Reading a designed three-helix binder against elongation factor P, one mutation at a time

The surface covered here mixes greasy and charged ground. Strands supply the target's Gln20, Glu49, Lys50, Trp119, Ile122, Pro123 and Ile124, a helix supplies Ser98, Asn99, Ile100 and Asp103, and loops add Leu18, Asn19, Leu46, Ile47, Thr48, Gly102 and Asn120. The target is elongation factor P from Enterobacterales, a protein that helps ribosomes through runs of prolines. Every structure and every binding effect below is a computer prediction; nothing was measured in the laboratory.

Target sequence: MVNYYSNNFKIGMKFIFLNQPYIIESSEFVKPGKGQSFVRIKMRNLITEKLIDKTFKSTDNLNTADILEKKLQYLYNEKNYFYYFMNKNNFEQIMIHSNIIGDKKKWLISQYDYTITFWNQIPIFLTLPNFIKLKVINTSLILKGDTINNNKQAIISNGEIIKVPVFIKTGDIIKIDTRKKKYISRYK

Starting binder, 67 residues: SPLTPEERKELFRLASEALDILAEMIANGGNMEELLKIVMGIKEARRRGDLETVKRLYDETIRRASQ

Modelled complex:
Amino acid sequence: MVNYYSNNFKIGMKFIFLNQPYIIESSEFVKPGKGQSFVRIKMRNLITEKLIDKTFKSTDNLNTADILEKKLQYLYNEKNYFYYFMNKNNFEQIMIHSNIIGDKKKWLISQYDYTITFWNQIPIFLTLPNFIKLKVINTSLILKGDTINNNKQAIISNGEIIKVPVFIKTGDIIKIDTRKKKYISRYK
Amino acid sequence: SPLTPEERKELFRLASEALDILAEMIANGGNMEELLKIVMGIKEARRRGDLETVKRLYDETIRRASQ
Repeated sequence: MVNYYSNNFKIGMKFIFLNQPYIIESSEFVKPGKGQSFVRIKMRNLITEKLIDKTFKSTDNLNTADILEKKLQYLYNEKNYFYYFMNKNNFEQIMIHSNIIGDKKKWLISQYDYTITFWNQIPIFLTLPNFIKLKVINTSLILKGDTINNNKQAIISNGEIIKVPVFIKTGDIIKIDTRKKKYISRYK
Repeated sequence: SPLTPEERKELFRLASEALDILAEMIANGGNMEELLKIVMGIKEARRRGDLETVKRLYDETIRRASQ
């Protein structure tokens, strides 16, 4: 547990506020011509996902949240309930329950690394890598309104359907933005 | 079938209220692993527009908060 004054708050830092964990998403230091300096913070509750605006005096401080992010390699799952990940440095396996994984399970590919966030040593969520390469299983109809952009639908090996350029063919391996579910490039 | 505007408002209201209650229970020393399972279930159901599941998990949340 580490204590920080508000003028040292930076994007990505995690703090306890009202006994709940928050992540800083923006920080603005304000020094008015008269009066005390203050910091305007936008921070997101890691449990509720709600974003709040909070103004702190420059003398205010918060304790860091006991948040640990581990980069772990996905191995396999059992019955879609228990998902096993491995620390590549010491080969320890960690089991993560399907409730933490959620719909992200479609994006779990063996040998890819995933970030699992722990609060007080309990996993609270999984973060996908920004990009994943997957095989195109099928392409079909050109989408209405996409003729000008030369796009069509593709079914990817994980079952997702995404919009791709018309030159993409079944069997191609493509790089996909996992947050936007968007085609980025073709991998030969 | 897609949700009506009224159903979508109810979905967000129930999910938001339940998540606030669950976060407070966790902050007050409740069983974190059990409560986080409910949190993630609500988030998943909200994302897919599953009002029935959100209602069920909301009721579970209220029941646990009253114990």

The binder's first two helices do the touching. On helix 1, Asp20 forms a salt bridge with target Lys50, Ala23 rests on Ile47, Ile26 on Trp119 and Ala27 on Asn19. On helix 2, Met32 and Leu36 cover the Trp119/Ile122/Ile124 patch, Val39 meets Ile47, Met40 meets Ile100, and Lys43 and Arg46 both pair with Glu49. Arg47 pairs with Asp103, while Glu44 sits near that same acid.

1. Trial 1 combines p.Ala23Thr on helix 1 with p.Met32Tyr on helix 2, and the pair is strongly disfavored by the calculation; the starting design remains the best design so far. Ala23 had been lying against target Ile47, and Met32 against Trp119 and Ile122. With both changed, the model no longer settles on a reliable placement, so there are no new contacts to read. Tyrosine's extra bulk may be hard to fit, but the two mutations can't be separated.

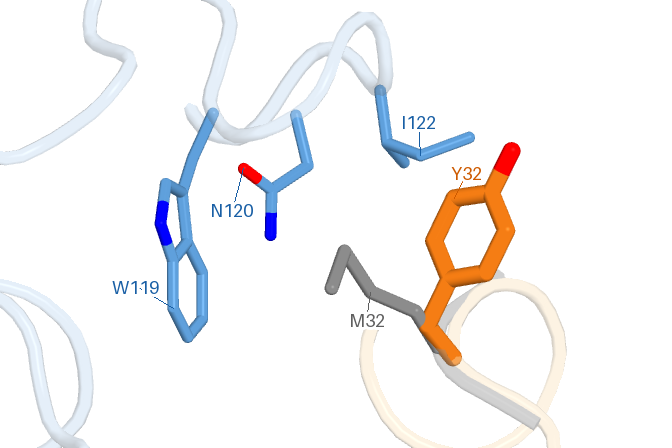
Close-up of p.Met32Tyr laid onto the earlier design's pose, with target Trp119, Asn120 and Ile122 (old side chain gray, new one orange, target residues blue). Only one of the repeated predictions is pictured each time, with dashes for its possible hydrogen bonds; the text goes by what most predictions agree on, which may be fewer bonds.

2. p.Met40Thr and p.Arg46Asn, both on helix 2, are expected to leave binding about where it was, and the best design so far is kept. Met40's contact with target Ile100 gives way to a hydrogen bond from the threonine side chain to the backbone of Asn99. Asn46 loses the salt bridge to Glu49, while binder Arg48 gains one with Asp103. These gains and losses may roughly cancel.

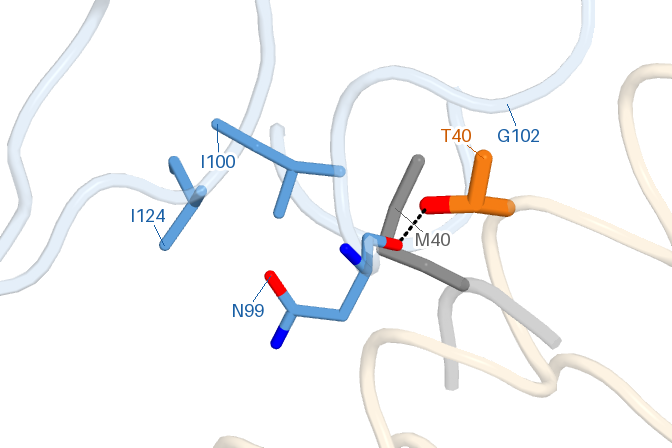
Close-up of p.Met40Thr with target Asn99, Ile100, Gly102 and Ile124.

3. With p.Ala27Val on helix 1 and p.Glu44Arg on helix 2, the modelled interface deteriorates badly, so the pair is dropped. Val27 still touches target Asn19 and adds Gln20. Arg44 replaces an acid that sat close to Asp103, a swap that looks sensible on charge alone, and it does lie against that residue. Met40 loses Ile100, but the contacts don't account for so large a drop.

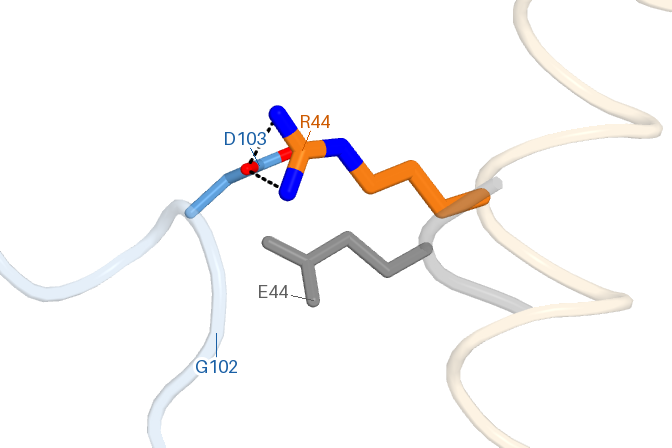
Close-up of p.Glu44Arg with target Gly102 and Asp103.

4. p.Leu36Val and p.Arg46Gln, on helix 2, are together predicted to bind far more weakly, and the best design so far stands. Leu36 had covered target Ile122 and Ile124; the shorter valine keeps only Ile124. Gln46 gives up the salt bridge with Glu49. Trial 2 lost that same bridge at little predicted cost, which hints that the lost greasy contact matters more here, though this trial doesn't prove it.

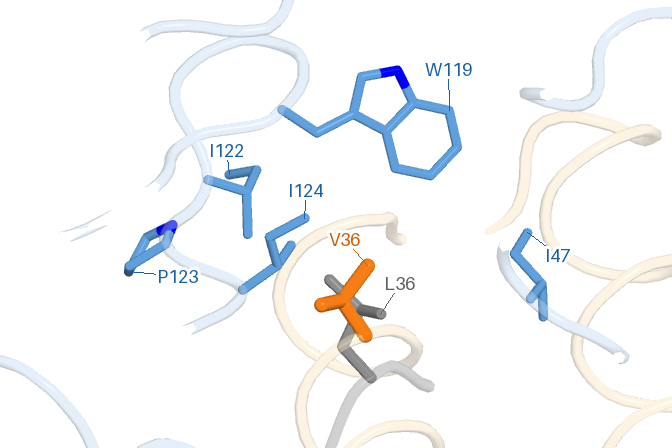
Close-up of p.Leu36Val with target Ile47, Trp119, Ile122, Pro123 and Ile124.

5. p.Asp20Thr on helix 1 plus p.Met32Val on helix 2 is expected to be a weaker binder than the best design so far, which is retained. Thr20 keeps a hydrogen bond to target Lys50 but not the salt bridge, since it carries no charge. Val32 makes only slight contact with Trp119, Asn120 and Ile122, probably because it is shorter than methionine. Either loss could contribute.

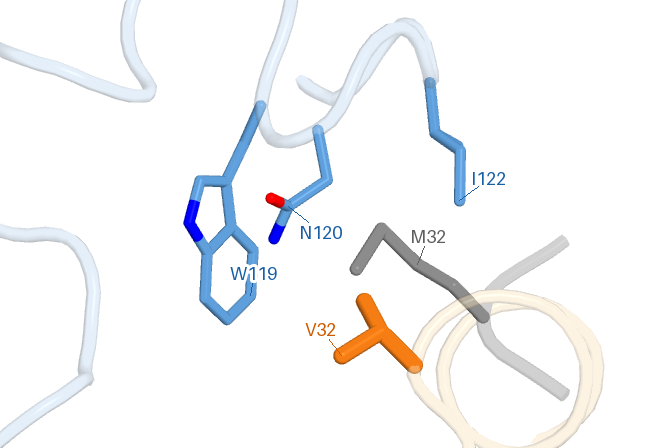
Close-up of p.Met32Val with target Trp119, Asn120 and Ile122.

6. p.Lys37Ala on helix 2 and p.Lys55Arg on helix 3 come out about level with the best design so far in the calculation, and they aren't carried forward. Lys37 had reached target His97 and Asn99; Ala37 keeps Asn99 alone. Residue 55 has no steady contact in either form. The long side chain at 37 therefore appears to add little.

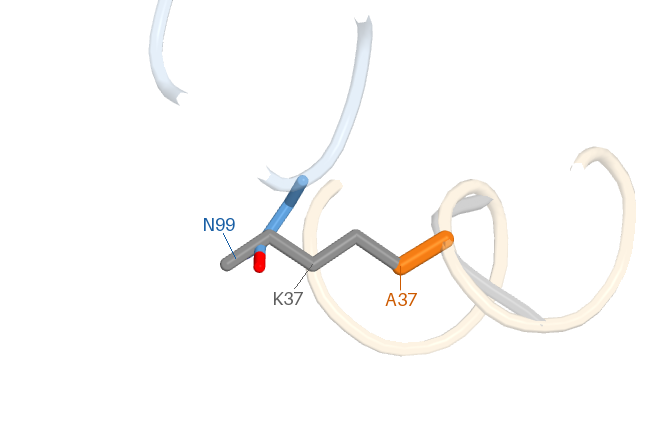
Close-up of p.Lys37Ala, the old binder laid onto the new pose, with target Asn99.

7. The pair p.Met40Glu and p.Arg46Asn, on helix 2, is heavily disfavored by the calculation, leaving the best design so far unchanged. The model gives no dependable pose, so the old contacts with target Ile100 and Glu49 have no clear replacements. Trial 2 carried the same Arg46Asn with threonine at 40 and held level, so the difference between them lies in the glutamate. A negative charge probably sits poorly beside greasy Ile100.

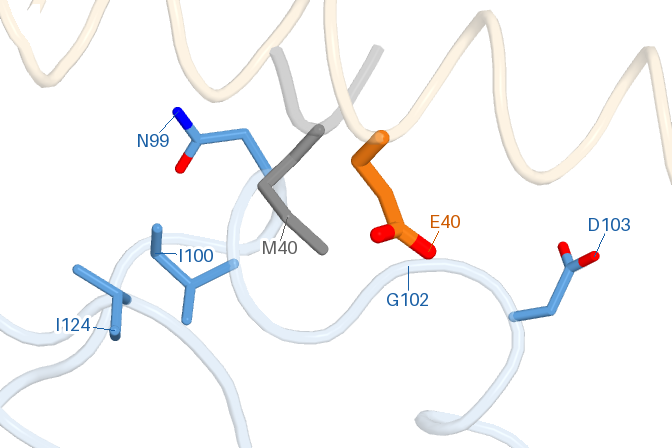
Close-up of p.Met40Glu with target Asn99, Ile100, Gly102, Asp103 and Ile124.

8. p.Lys37Arg and p.Lys43Val, again on helix 2, make the modelled interface much worse, and they are set aside. Lys43 had paired with target Glu49 and hydrogen-bonded to the backbone of Ile47. Valine can do neither with its side chain, which may explain much of the fall. The predicted pose is unreliable, however, and Lys37Arg came along too.

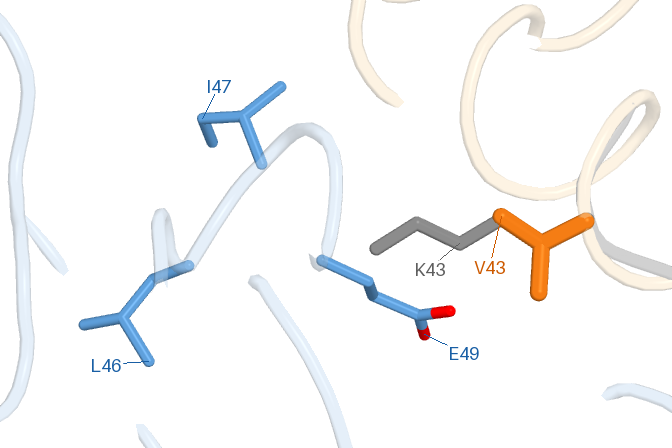
Close-up of p.Lys43Val laid onto the earlier design's pose, with target Leu46, Ile47 and Glu49.

9. p.Met40Phe and p.Lys43Arg, both on helix 2, are predicted to bind more tightly, and this double mutant becomes the best design so far. Phe40 keeps target Ile100 and adds Asn99 and Ile124, as a broad aromatic ring can. Arg43 retains the Glu49 salt bridge and hydrogen-bonds to the backbone of Leu46. The wider greasy contact at 40 is a likely contributor, but the trial doesn't isolate it.

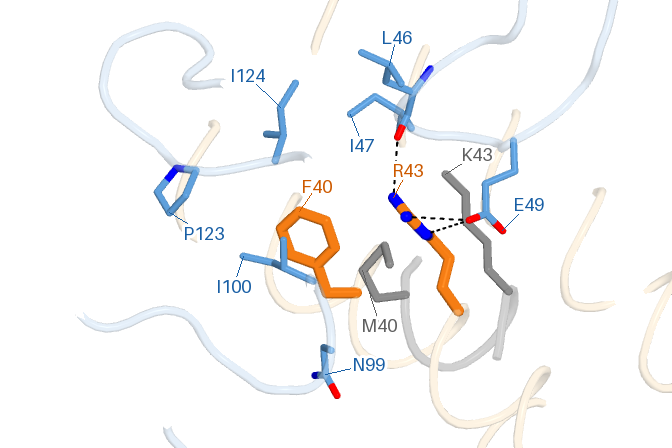
Close-up of p.Lys43Arg and p.Met40Phe with target Leu46, Ile47, Glu49, Asn99, Ile100, Pro123 and Ile124.

10. Adding p.Met32Gln and p.Glu44Ala on helix 2 is favored by the calculation, and both mutations are carried forward in the new best design so far. Gln32 still covers target Trp119, Asn120 and Ile122, and its side chain now hydrogen-bonds to Asn120 and to the backbone of Trp119. Ala44 rests on Asn99, which Glu44 had only grazed. A polar side chain able to hydrogen-bond seems to suit position 32, though the credit is shared.

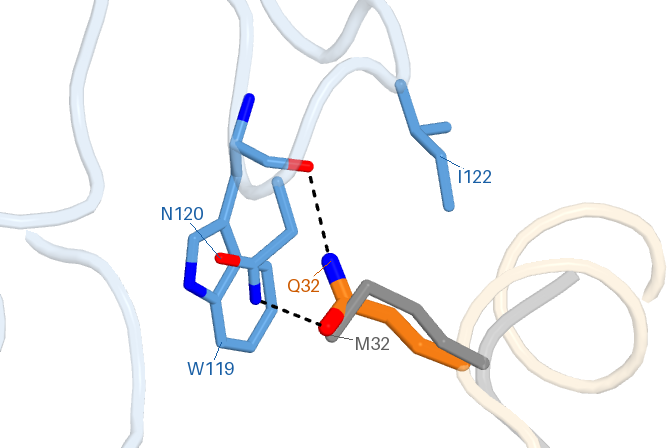
Close-up of p.Met32Gln with target Trp119, Asn120 and Ile122.

11. p.Val39Tyr and p.Ala44Ser, on helix 2, are expected to give a much weaker binder, so the best design so far holds. Val39 had been against target Ile47 and Ala44 against Asn99; the variant has no trustworthy pose to compare. Tyrosine is far larger than valine and may not fit, but the serine can't be ruled out as a cause.

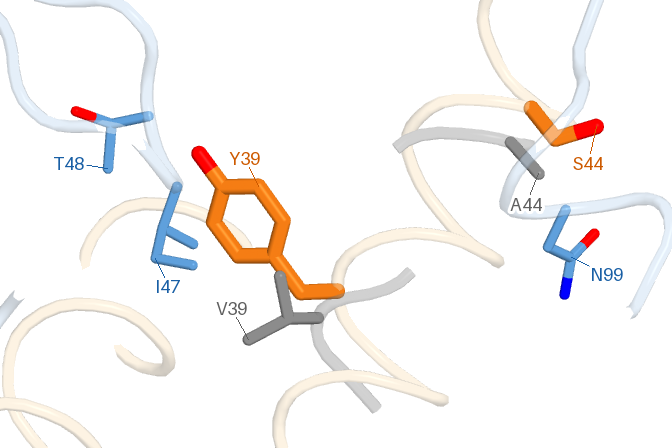
Close-up of p.Val39Tyr and p.Ala44Ser with target Ile47, Thr48 and Asn99.

12. p.Glu24Lys on helix 1 with p.Ala44Ile on helix 2 is disfavored by the calculation, and the best design so far is unchanged. Residue 24 only grazes target Gln20 before and after, and residue 44 stays against Asn99 in both forms. The listed contacts don't explain the decline.

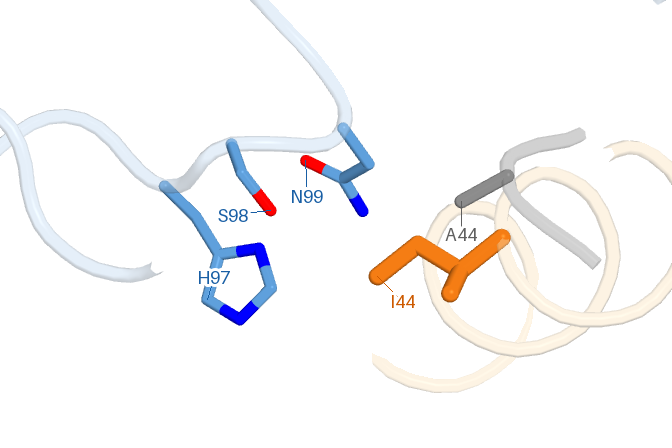
Close-up of p.Ala44Ile with target His97, Ser98 and Asn99.

13. For p.Ala27Ile on helix 1 and p.Leu36Val on helix 2, the calculation predicts much weaker binding, and neither is kept. Ile27 still touches target Asn19 and Gln20 but loses the backbone hydrogen bond to Asn19. Val36 keeps Ile122 and drops Trp119, while Gln32 loses its contact with Trp119 and its hydrogen bond to Asn120. Extra bulk at 27 may push the helix off its best seat, and the shorter side chain at 36 may add to the harm.

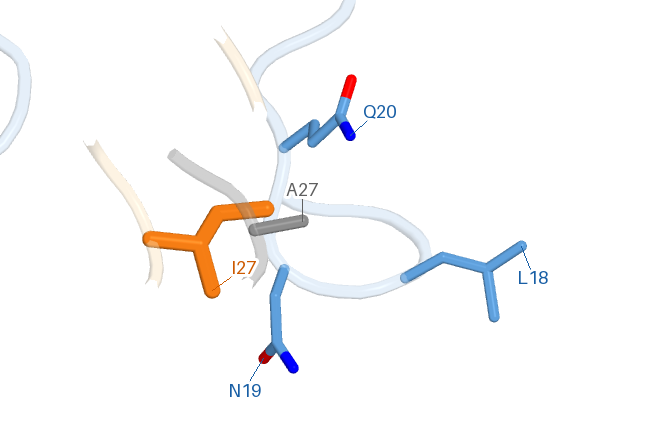
Close-up of p.Ala27Ile with target Leu18, Asn19 and Gln20.

14. p.Gln32Arg and p.Ala44Phe, on helix 2, are predicted to bind more weakly than the best design so far, which stays in place. Arg32 finds a salt bridge with target Asp66 but gives up Ile122 and glutamine's hydrogen bonds. Phe44 still meets Asn99, and binder Arg47 gains a salt bridge with Asp103. The new charge pairs evidently don't make up for the rest, though which mutation costs more is unclear.

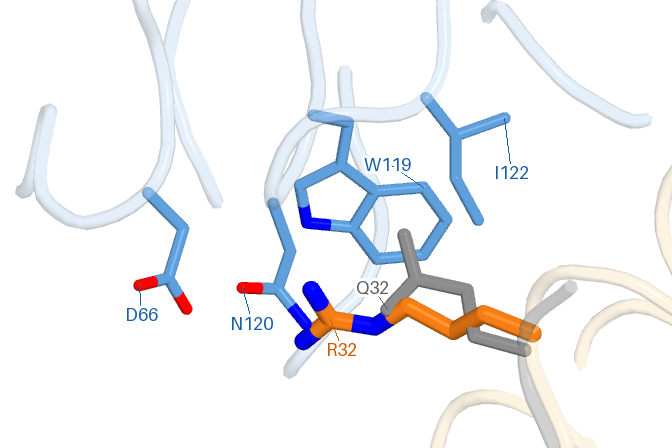
Close-up of p.Gln32Arg with target Asp66, Trp119, Asn120 and Ile122.

15. p.Arg43Lys on helix 2, which restores the starting residue, and p.Thr53Gly on helix 3 are together expected to make a stronger binder, and they enter the best design so far. Lys43 keeps the salt bridge with target Glu49 and hydrogen-bonds to the backbone of both Leu46 and Ile47, where Arg43 had only Leu46. Arg47 gains contacts with Gly102 and Asp103, while Ser16 and Leu19 lose theirs with Lys50 and Thr48. Residue 53 has no steady target contact, so any part it plays is unexplained.

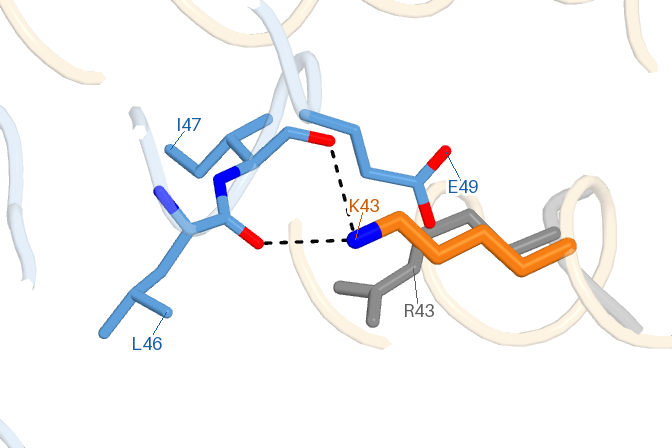
Close-up of p.Arg43Lys with target Leu46, Ile47 and Glu49.

The overall best is the product of trial 15. It differs from the start by p.Met32Gln, p.Met40Phe, p.Glu44Ala and p.Thr53Gly, and is predicted to bind far more tightly.

Final sequence: SPLTPEERKELFRLASEALDILAEMIANGGNQEELLKIVFGIKAARRRGDLEGVKRLYDETIRRASQ

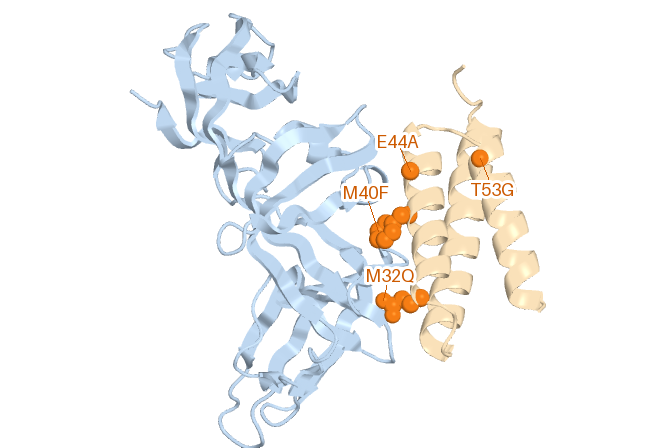
The whole final complex, target pale blue and binder pale orange, with the side chains that differ from the start shown as orange spheres.

What does this target want from a binder? The predictions favor a second helix that carries most of the interface. Position 36 wants leucine against Trp119 and Ile122; valine sits in two heavily disfavored pairs. Position 40 favors a broad greasy side chain, with phenylalanine in the best design, threonine tolerated and glutamate the one to avoid. Position 43 needs a positive charge for Glu49, and lysine or arginine can supply it. At 32, glutamine looks best, while valine, arginine and tyrosine all appear in disfavored pairs. Position 39 does well with valine against Ile47, and tyrosine there is a risk.

Small residues look safest at 27 and 44, although every larger replacement was tried alongside another mutation. Asp20 facing Lys50, and Arg47 facing Asp103, are sensible charge matches to keep. Arg46 pairs with Glu49 but seems less critical, and position 37 tolerates alanine. Above all, the predictions warn against shrinking the greasy contacts at 36 or placing an acid beside Ile100.